Researcher: What is the target, and where does the binder sit?

Modeller: It is a PVC group protein with an AMP-activated protein kinase glycogen-binding domain; our sequence may cover just one domain. The binder, a nanobody, sits across strands and neighbouring loops. All structures and outcomes here are computed, not measured.

Researcher: The target sequence is: MKPLKQGKTKAAVEKSTRKTFLLTAAPGSEVYIAGTMNKWNPKQHKMKDTRNNGKYTITLMLPKGLYEYKFVVNGNWQVDPDCQNWVRNPMGTLNSIVNVD

The starting nanobody, numbered sequentially rather than by an antibody scheme, is: QVQLQESGGGLVQSGGSLRLSCAASRNISSFYAIGWYRQAPGNQRELVASIEGGGSTYYVDSVKGRFTISRDIAENTVYLQMNSLNPEDTAVYYCKGGGYFDGEFEGYWGKGTQVTVSS

A model of the two together, with the target as the first chain:
Amino acid sequence: MKPLKQGKTKAAVEKSTRKTFLLTAAPGSEVYIAGTMNKWNPKQHKMKDTRNNGKYTITLMLPKGLYEYKFVVNGNWQVDPDCQNWVRNPMGTLNSIVNVD
Amino acid sequence: QVQLQESGGGLVQSGGSLRLSCAASRNISSFYAIGWYRQAPGNQRELVASIEGGGSTYYVDSVKGRFTISRDIAENTVYLQMNSLNPEDTAVYYCKGGGYFDGEFEGYWGKGTQVTVSS
């Protein structure tokens, strides 16, 4: 009798968790997050300032793992100023990095 | 199509200065980053300096204090001011822009401009 075969679906069972990103920017800004979670698409994940007080948020369901990201504010790329973890990208600037566990 | 065009290279004596320009066909603030690279004969192309869309800059140690990257958004151009040049700065200088254009995140290179620093 062969051993029980369960390994093929284990990656598909890895739970996604909620990860909320926050950025302070001028009210009325157009704010996105881009990173390894969305192939660096700066127009896919729009952040919302629901209170019109310059606090932009988005909550993503992300598999456990390490993510590099930046914010895109009115078309301008920037690091997360509140994130203390960075990695240098190949163009020498910094990407913010977060571990979703 | 994203296009980058360098200019401003030439021959200069040691201790001299040059300013390179990189004109872009897209708004320079919408790039993930724009950087200057250089390649001397027989060497790999190496990063020199970069600027991200939000204005933050980066320099490799060998050029800090001598080179300044800057931009003029109205002219859609990124500059590299190179001061206190020495013969080891001799290379072809390339502008590279990274960004998400036309549905994909890609790097785009200019054709390069020669900088020659004589002794």
């Amino acid at each position: 009798m062969k051993p029980l075969k369960q390994g093929k679906t284990k990656a598909a069972v890895e739970k996604s968790t909620r990860k909320t990103f926050l950025l302070t920017a001028a009210p009325g800004s157009e704010v996105y997050i881009a990173g390894t979670m969305n192939k660096w698409n700066p127009k896919q994940h729009k952040m919302k300032d629901t209170r019109n007080n310059g606090k932009y948020t988005i909550t993503l369901m992300l598999p456990k793992g390490l993510y590099e990201y930046k914010f895109v504010v009115n078309g301008n790329w920037q690091v997360d100023p509140d994130c203390q973890n960075w990695v240098r990208n190949p163009m020498g600037t910094l990407n913010s990095i977060v571990n979703v566990d | 199509q994203v296009q980058l065009q360098e200019s401003g290279g030439g021959l200069v004596q040691s201790g001299g200065s040059l300013r390179l320009s990189c004109a872009a066909s897209r708004n320079i603030s919408s790039f993930y980053a724009i950087g200057w690279y250089r390649q001397a004969p027989g060497n790999q192309r190496e990063l020199v300096a970069s600027i991200e869309g939000g204005g933050s800059t980066y320099y490799v140690d060998s050029v800090k204090g001598r080179f300044t990257i800057s931009r003029d958004i109205a002219e859609n151009t990124v500059y590299l001011q190179m001061n206190s040049l020495n013969p080891e700065d001799t290379a072809v200088y390339y502008c590279k822009g990274g960004g998400y254009f036309d549905g994909e995140f890609e790097g785009y290179w200019g054709k390069g401009t020669q900088v020659t620093v004589s002794s």

What does the site offer?

Modeller: The target's strands present K70, N76, W77, Q78, R88, N89, G92, T93 and N95. Its loops add K39, W40, N41, P42, G75, V79, P90 and M91.

Researcher: The first trial is G54E, in the binder's CDR2.

Modeller: It is predicted to be tolerated, with no real gain. Glutamate keeps glycine's backbone hydrogen bond to target W77 and adds contact with Q78. The starting design remains the current lead.

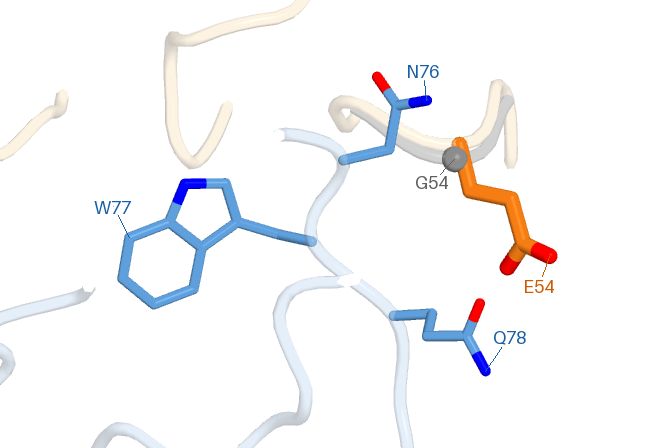
G54E near target N76, W77 and Q78, with the old side chain gray, the new one orange and target residues blue. Each close-up shows one of several predicted models, with close polar atoms joined by dashes; only those that persist from model to model count as bonds in the text.

Researcher: What about S30A+G53K, in CDR1 and CDR2?

Modeller: That scores far below the current lead. Binder S30 has a backbone hydrogen bond to target W77, and G53 grazes N76 and W77. The variant has no reliable placement, and neither change can be singled out.

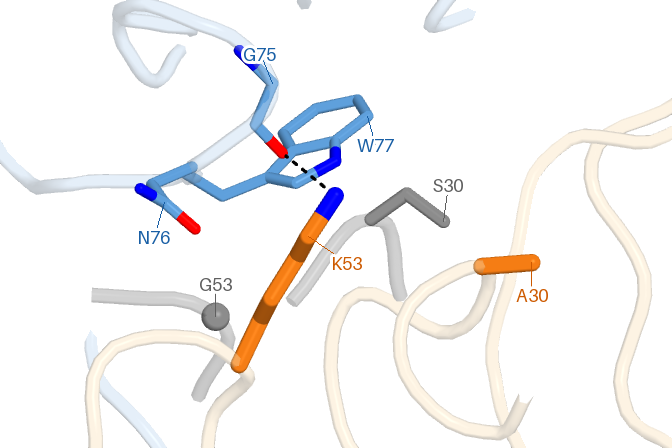
S30A+G53K beside target G75, N76 and W77.

Researcher: And G53L alone?

Modeller: It ranks lower. Leucine rests against target N76, but binder S30 loses its bond to W77, and Y32 leaves W40 and K70. Despite gains at target M91 and T93, a bulky side chain here seems to displace CDR1.

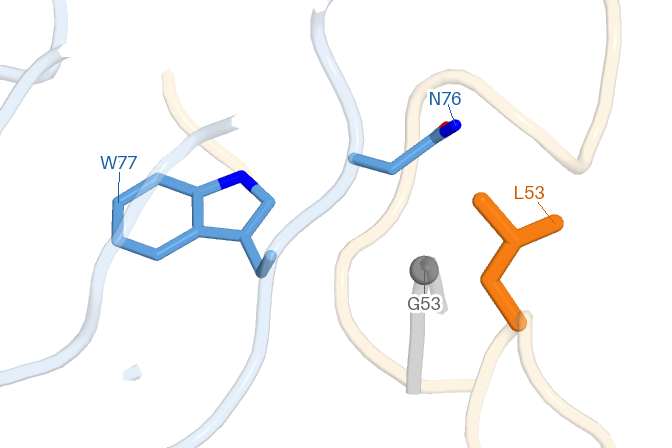
G53L beside target N76 and W77.

Researcher: How does Y32F fare in CDR1?

Modeller: It is predicted to strengthen binding and becomes the current lead. The ring stays against target W40, K70, W77 and N89, giving up tyrosine's hydrogen bonds to N89 and N95. Binder Y37 and S50 gain contact with target M91, while Y100 leaves N41 and S30 loses its W77 bond. I infer that this partly aromatic patch values the ring above the hydroxyl.

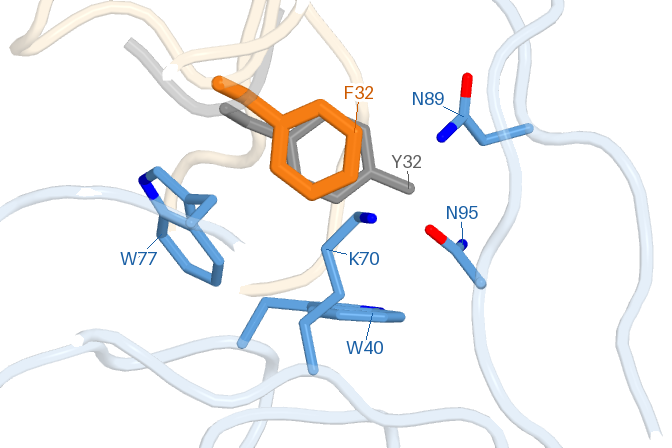
Y32F among target W40, K70, W77, N89 and N95.

Researcher: Next is Y58W, in CDR2.

Modeller: It is predicted to be very damaging. Tyrosine lies against target R88, G92 and T93; with tryptophan, the complex cannot be modelled with confidence. The larger ring may not fit.

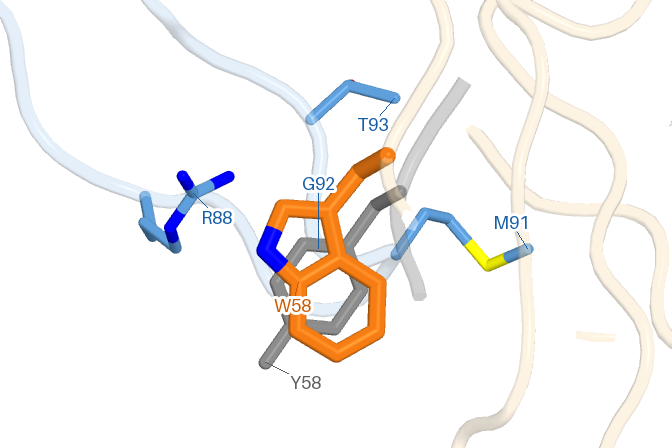
Y58W near target R88, M91, G92 and T93.

Researcher: And Y58D?

Modeller: It ranks far lower. Aspartate holds no consistent contact where tyrosine meets target R88, G92 and T93, and binder S50 loses its hold on M91. A short, charged group apparently cannot replace the ring, even with an arginine in that patch.

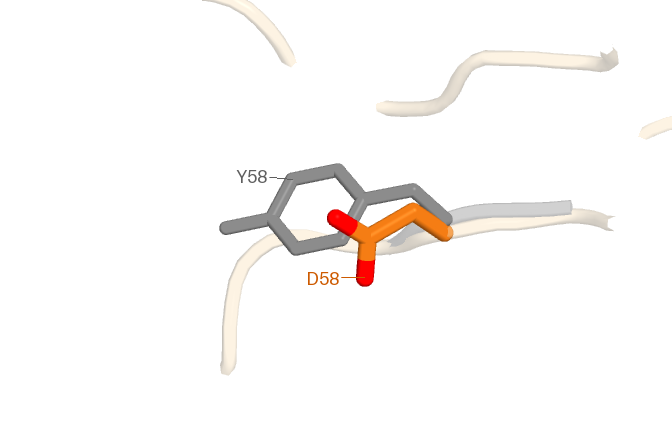
Y58D with the old binder overlaid on the new pose and no target residue near enough to draw.

Researcher: What does Y100G do in CDR3?

Modeller: It is predicted to weaken binding greatly. Tyrosine lies against target W40 and hydrogen-bonds to N95, whereas glycine makes no lasting contact. Binder G103 also loses its backbone bond to target K39, so the ring may help position the loop.

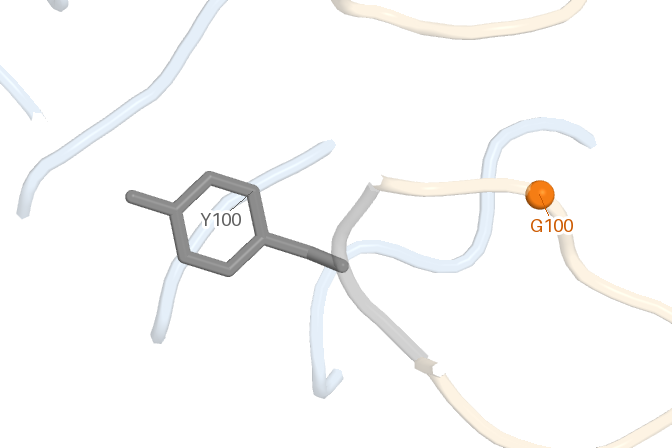
Y100G with the old binder overlaid on the new pose and no target residue within drawing range.

Researcher: How about F32Y+Y100T?

Modeller: The pair scores far below the current lead. Both original rings contact target W40, and the variant's placement is uncertain. Since Y32 is compatible with the starting complex, I suspect the loss of Y100, though threonine is not tested alone.

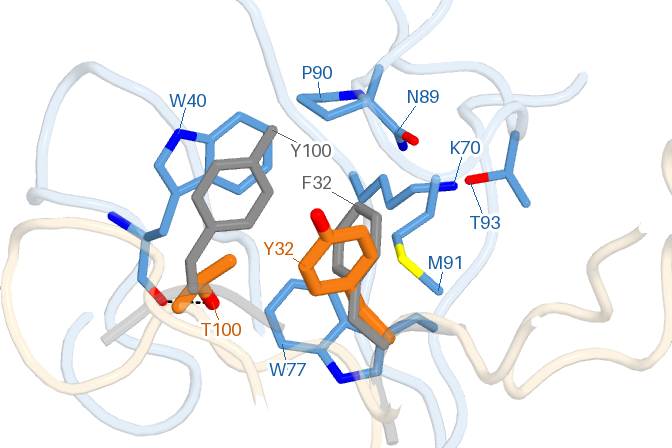
F32Y+Y100T with target W40, K70, W77, N89 and M91.

Researcher: Now Y58S+K96V, in CDR2 and CDR3.

Modeller: Together they are predicted to be tolerated, leaving the current lead in place. Serine loses target R88 but keeps G92 and T93, adding a hydrogen bond to the G92 backbone. Valine touches target M91 as lysine does, suggesting that this contact needs no charge.

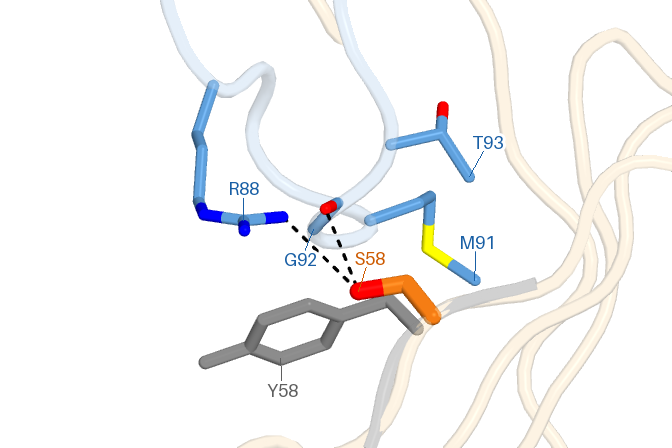
Y58S near target R88, M91, G92 and T93.

Researcher: What of G35I+S56Y, in CDR1 and CDR2?

Modeller: This ranks far lower. Binder G35 only brushes target M91, and S56 only brushes T93. Enlarging both leaves no dependable model of the complex; crowding at either position is plausible.

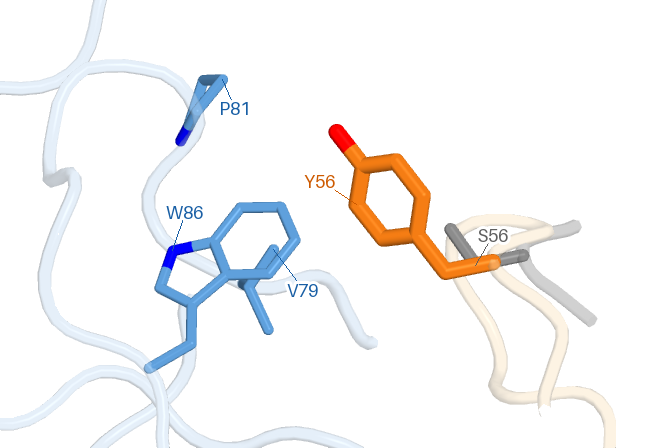
S56Y near target V79, P81 and W86.

Researcher: And E52D+Y58L, both in CDR2?

Modeller: They are predicted to weaken binding sharply. Aspartate keeps the salt bridge to target K70 and contact with T93, but loses the T93 hydrogen bond. Leucine retains only G92, losing R88 and T93. Binder Y37 and S50 also lose contact with target M91's surface. This trial cannot separate the two effects.

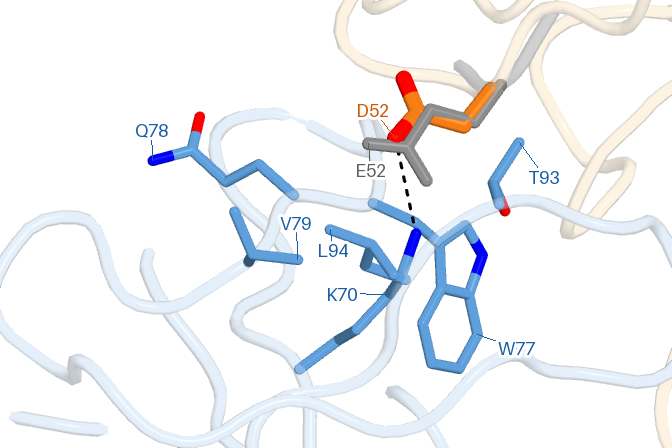
E52D with target K70, W77 and T93.

Researcher: How does S50H fare, at the start of CDR2?

Modeller: It is predicted to be highly damaging. Serine touches target M91 and hydrogen-bonds to its backbone. Histidine meets T93 instead, and binder Y58 leaves R88 and G92. The ring is probably too large for this close approach.

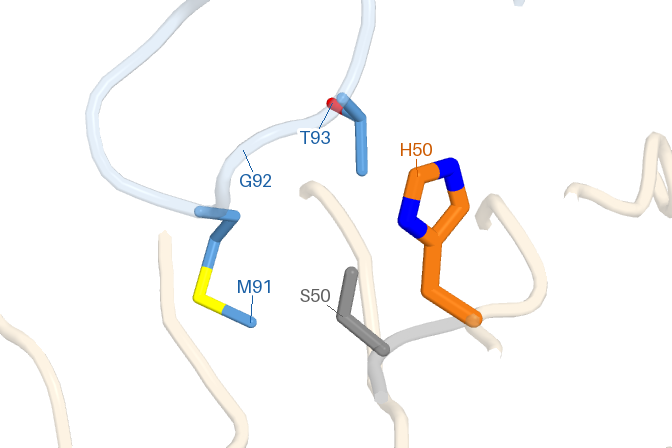
S50H beside target M91, G92 and T93.

Researcher: What happens with E52D+G54E?

Modeller: The pair is predicted to be advantageous and becomes the current lead. D52 keeps the salt bridge to target K70, without the T93 hydrogen bond. E54 contacts Q78 and bonds to the V79 backbone, replacing glycine's bond to W77. G54E alone is neutral in the starting design, so the two may cooperate, but neither earns sole credit.

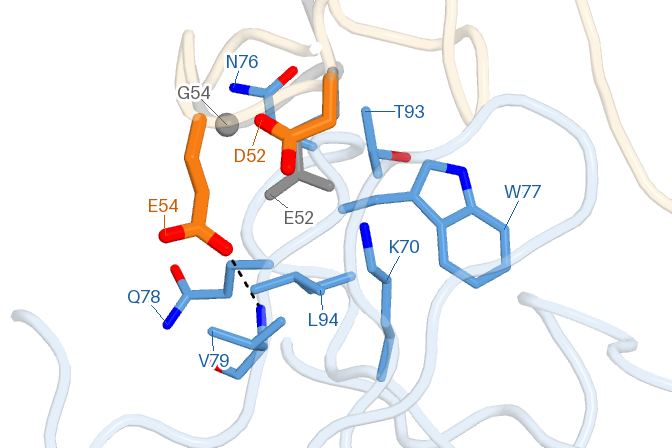
E52D+G54E with target K70, W77, Q78, V79 and T93.

Researcher: And S29T, in CDR1?

Modeller: It ranks about level, so it is not kept. Serine skims target G75, N76 and W77. Threonine adds a hydrogen bond to N76, which perhaps counts for little at the interface's edge.

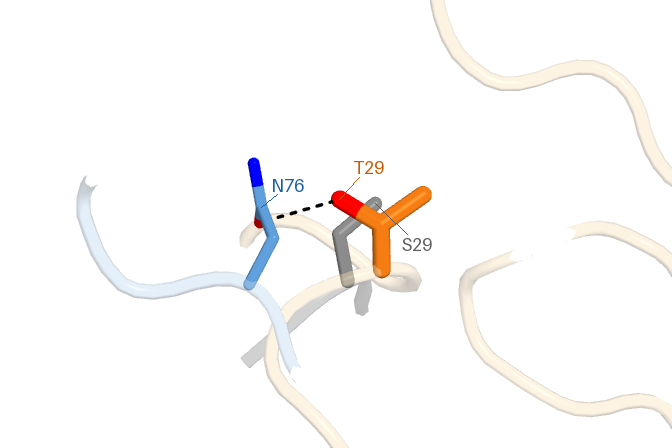
S29T beside target N76.

Researcher: What about Y58T, in CDR2?

Modeller: It scores below the current lead. Threonine keeps contact with target G92 and bonds to its backbone, but loses R88. Serine is tolerated with similar contacts, though alongside K96V and in an earlier design, so losing R88 may not be the whole explanation.

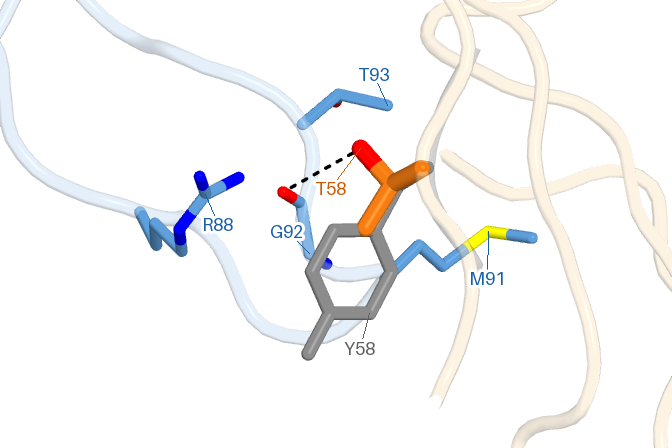
Y58T near target R88, M91, G92 and T93.

Researcher: And E54Q, in the same loop?

Modeller: Predicted binding is essentially unchanged, and E54 stays. Glutamine keeps both the contact with target Q78 and the bond to the V79 backbone, so the negative charge appears dispensable.

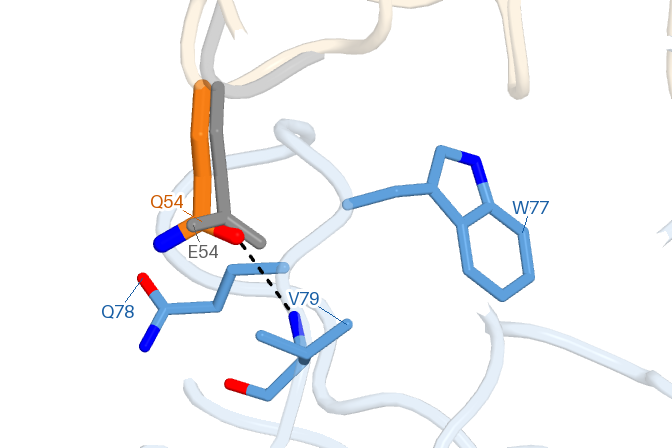
E54Q with target W77, Q78 and V79.

Researcher: How does G98A fare in CDR3?

Modeller: It ranks far higher and becomes the current lead. Alanine, like glycine, only grazes target M91. However, binder Y100 now contacts target N41 and P42 and hydrogen-bonds to N41, while G103 loses its bond to K39. Alanine restricts backbone motion, so it may favor a better loop shape.

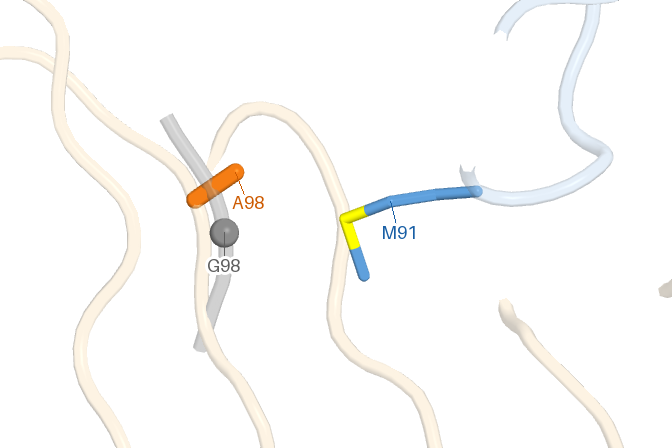
G98A beside target M91.

Researcher: Which design is best overall?

Modeller: The one carrying Y32F+E52D+G54E+G98A, which scores far above the start and has a confidently predicted interface. Its sequence is: QVQLQESGGGLVQSGGSLRLSCAASRNISSFFAIGWYRQAPGNQRELVASIDGEGSTYYVDSVKGRFTISRDIAENTVYLQMNSLNPEDTAVYYCKGAGYFDGEFEGYWGKGTQVTVSS

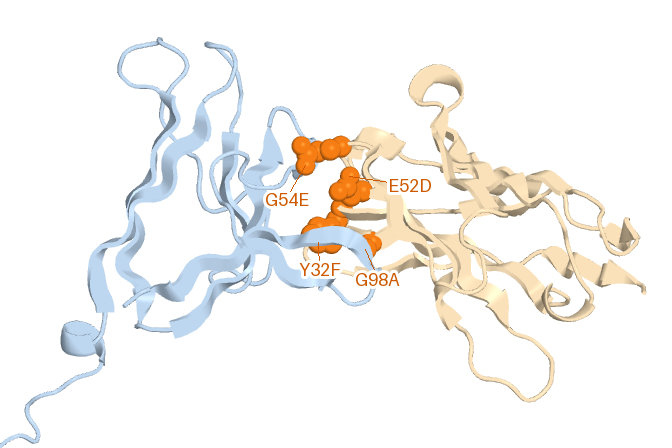
The final complex, with the target pale blue, the binder pale orange and the changed side chains as orange spheres.

Researcher: So what does this target want from a binder?

Modeller: The predictions favor aromatic rings around target W40 and W77: binder F32, Y100 and F105, with phenylalanine preferred to tyrosine at 32. Target M91 is enclosed by binder A33, L47 and K96, with a small S50 bonding to its backbone.

In CDR2, they favor D52 against target T93, paired with a long polar residue at 54, glutamate or glutamine, reaching Q78 and V79. The salt bridge to K70 is not evident in the final model. Tyrosine is the safest choice at binder 58, against target R88 and G92. In CDR3, alanine is favored over glycine at 98.

The predictions argue against bulk at binder 50 or 53, enlarging 35 and 56 together, and removing the ring at 100. At 58, tryptophan, aspartate and threonine all rank lower, as does leucine paired with E52D. An added hydrogen bond alone does not guarantee stronger predicted binding.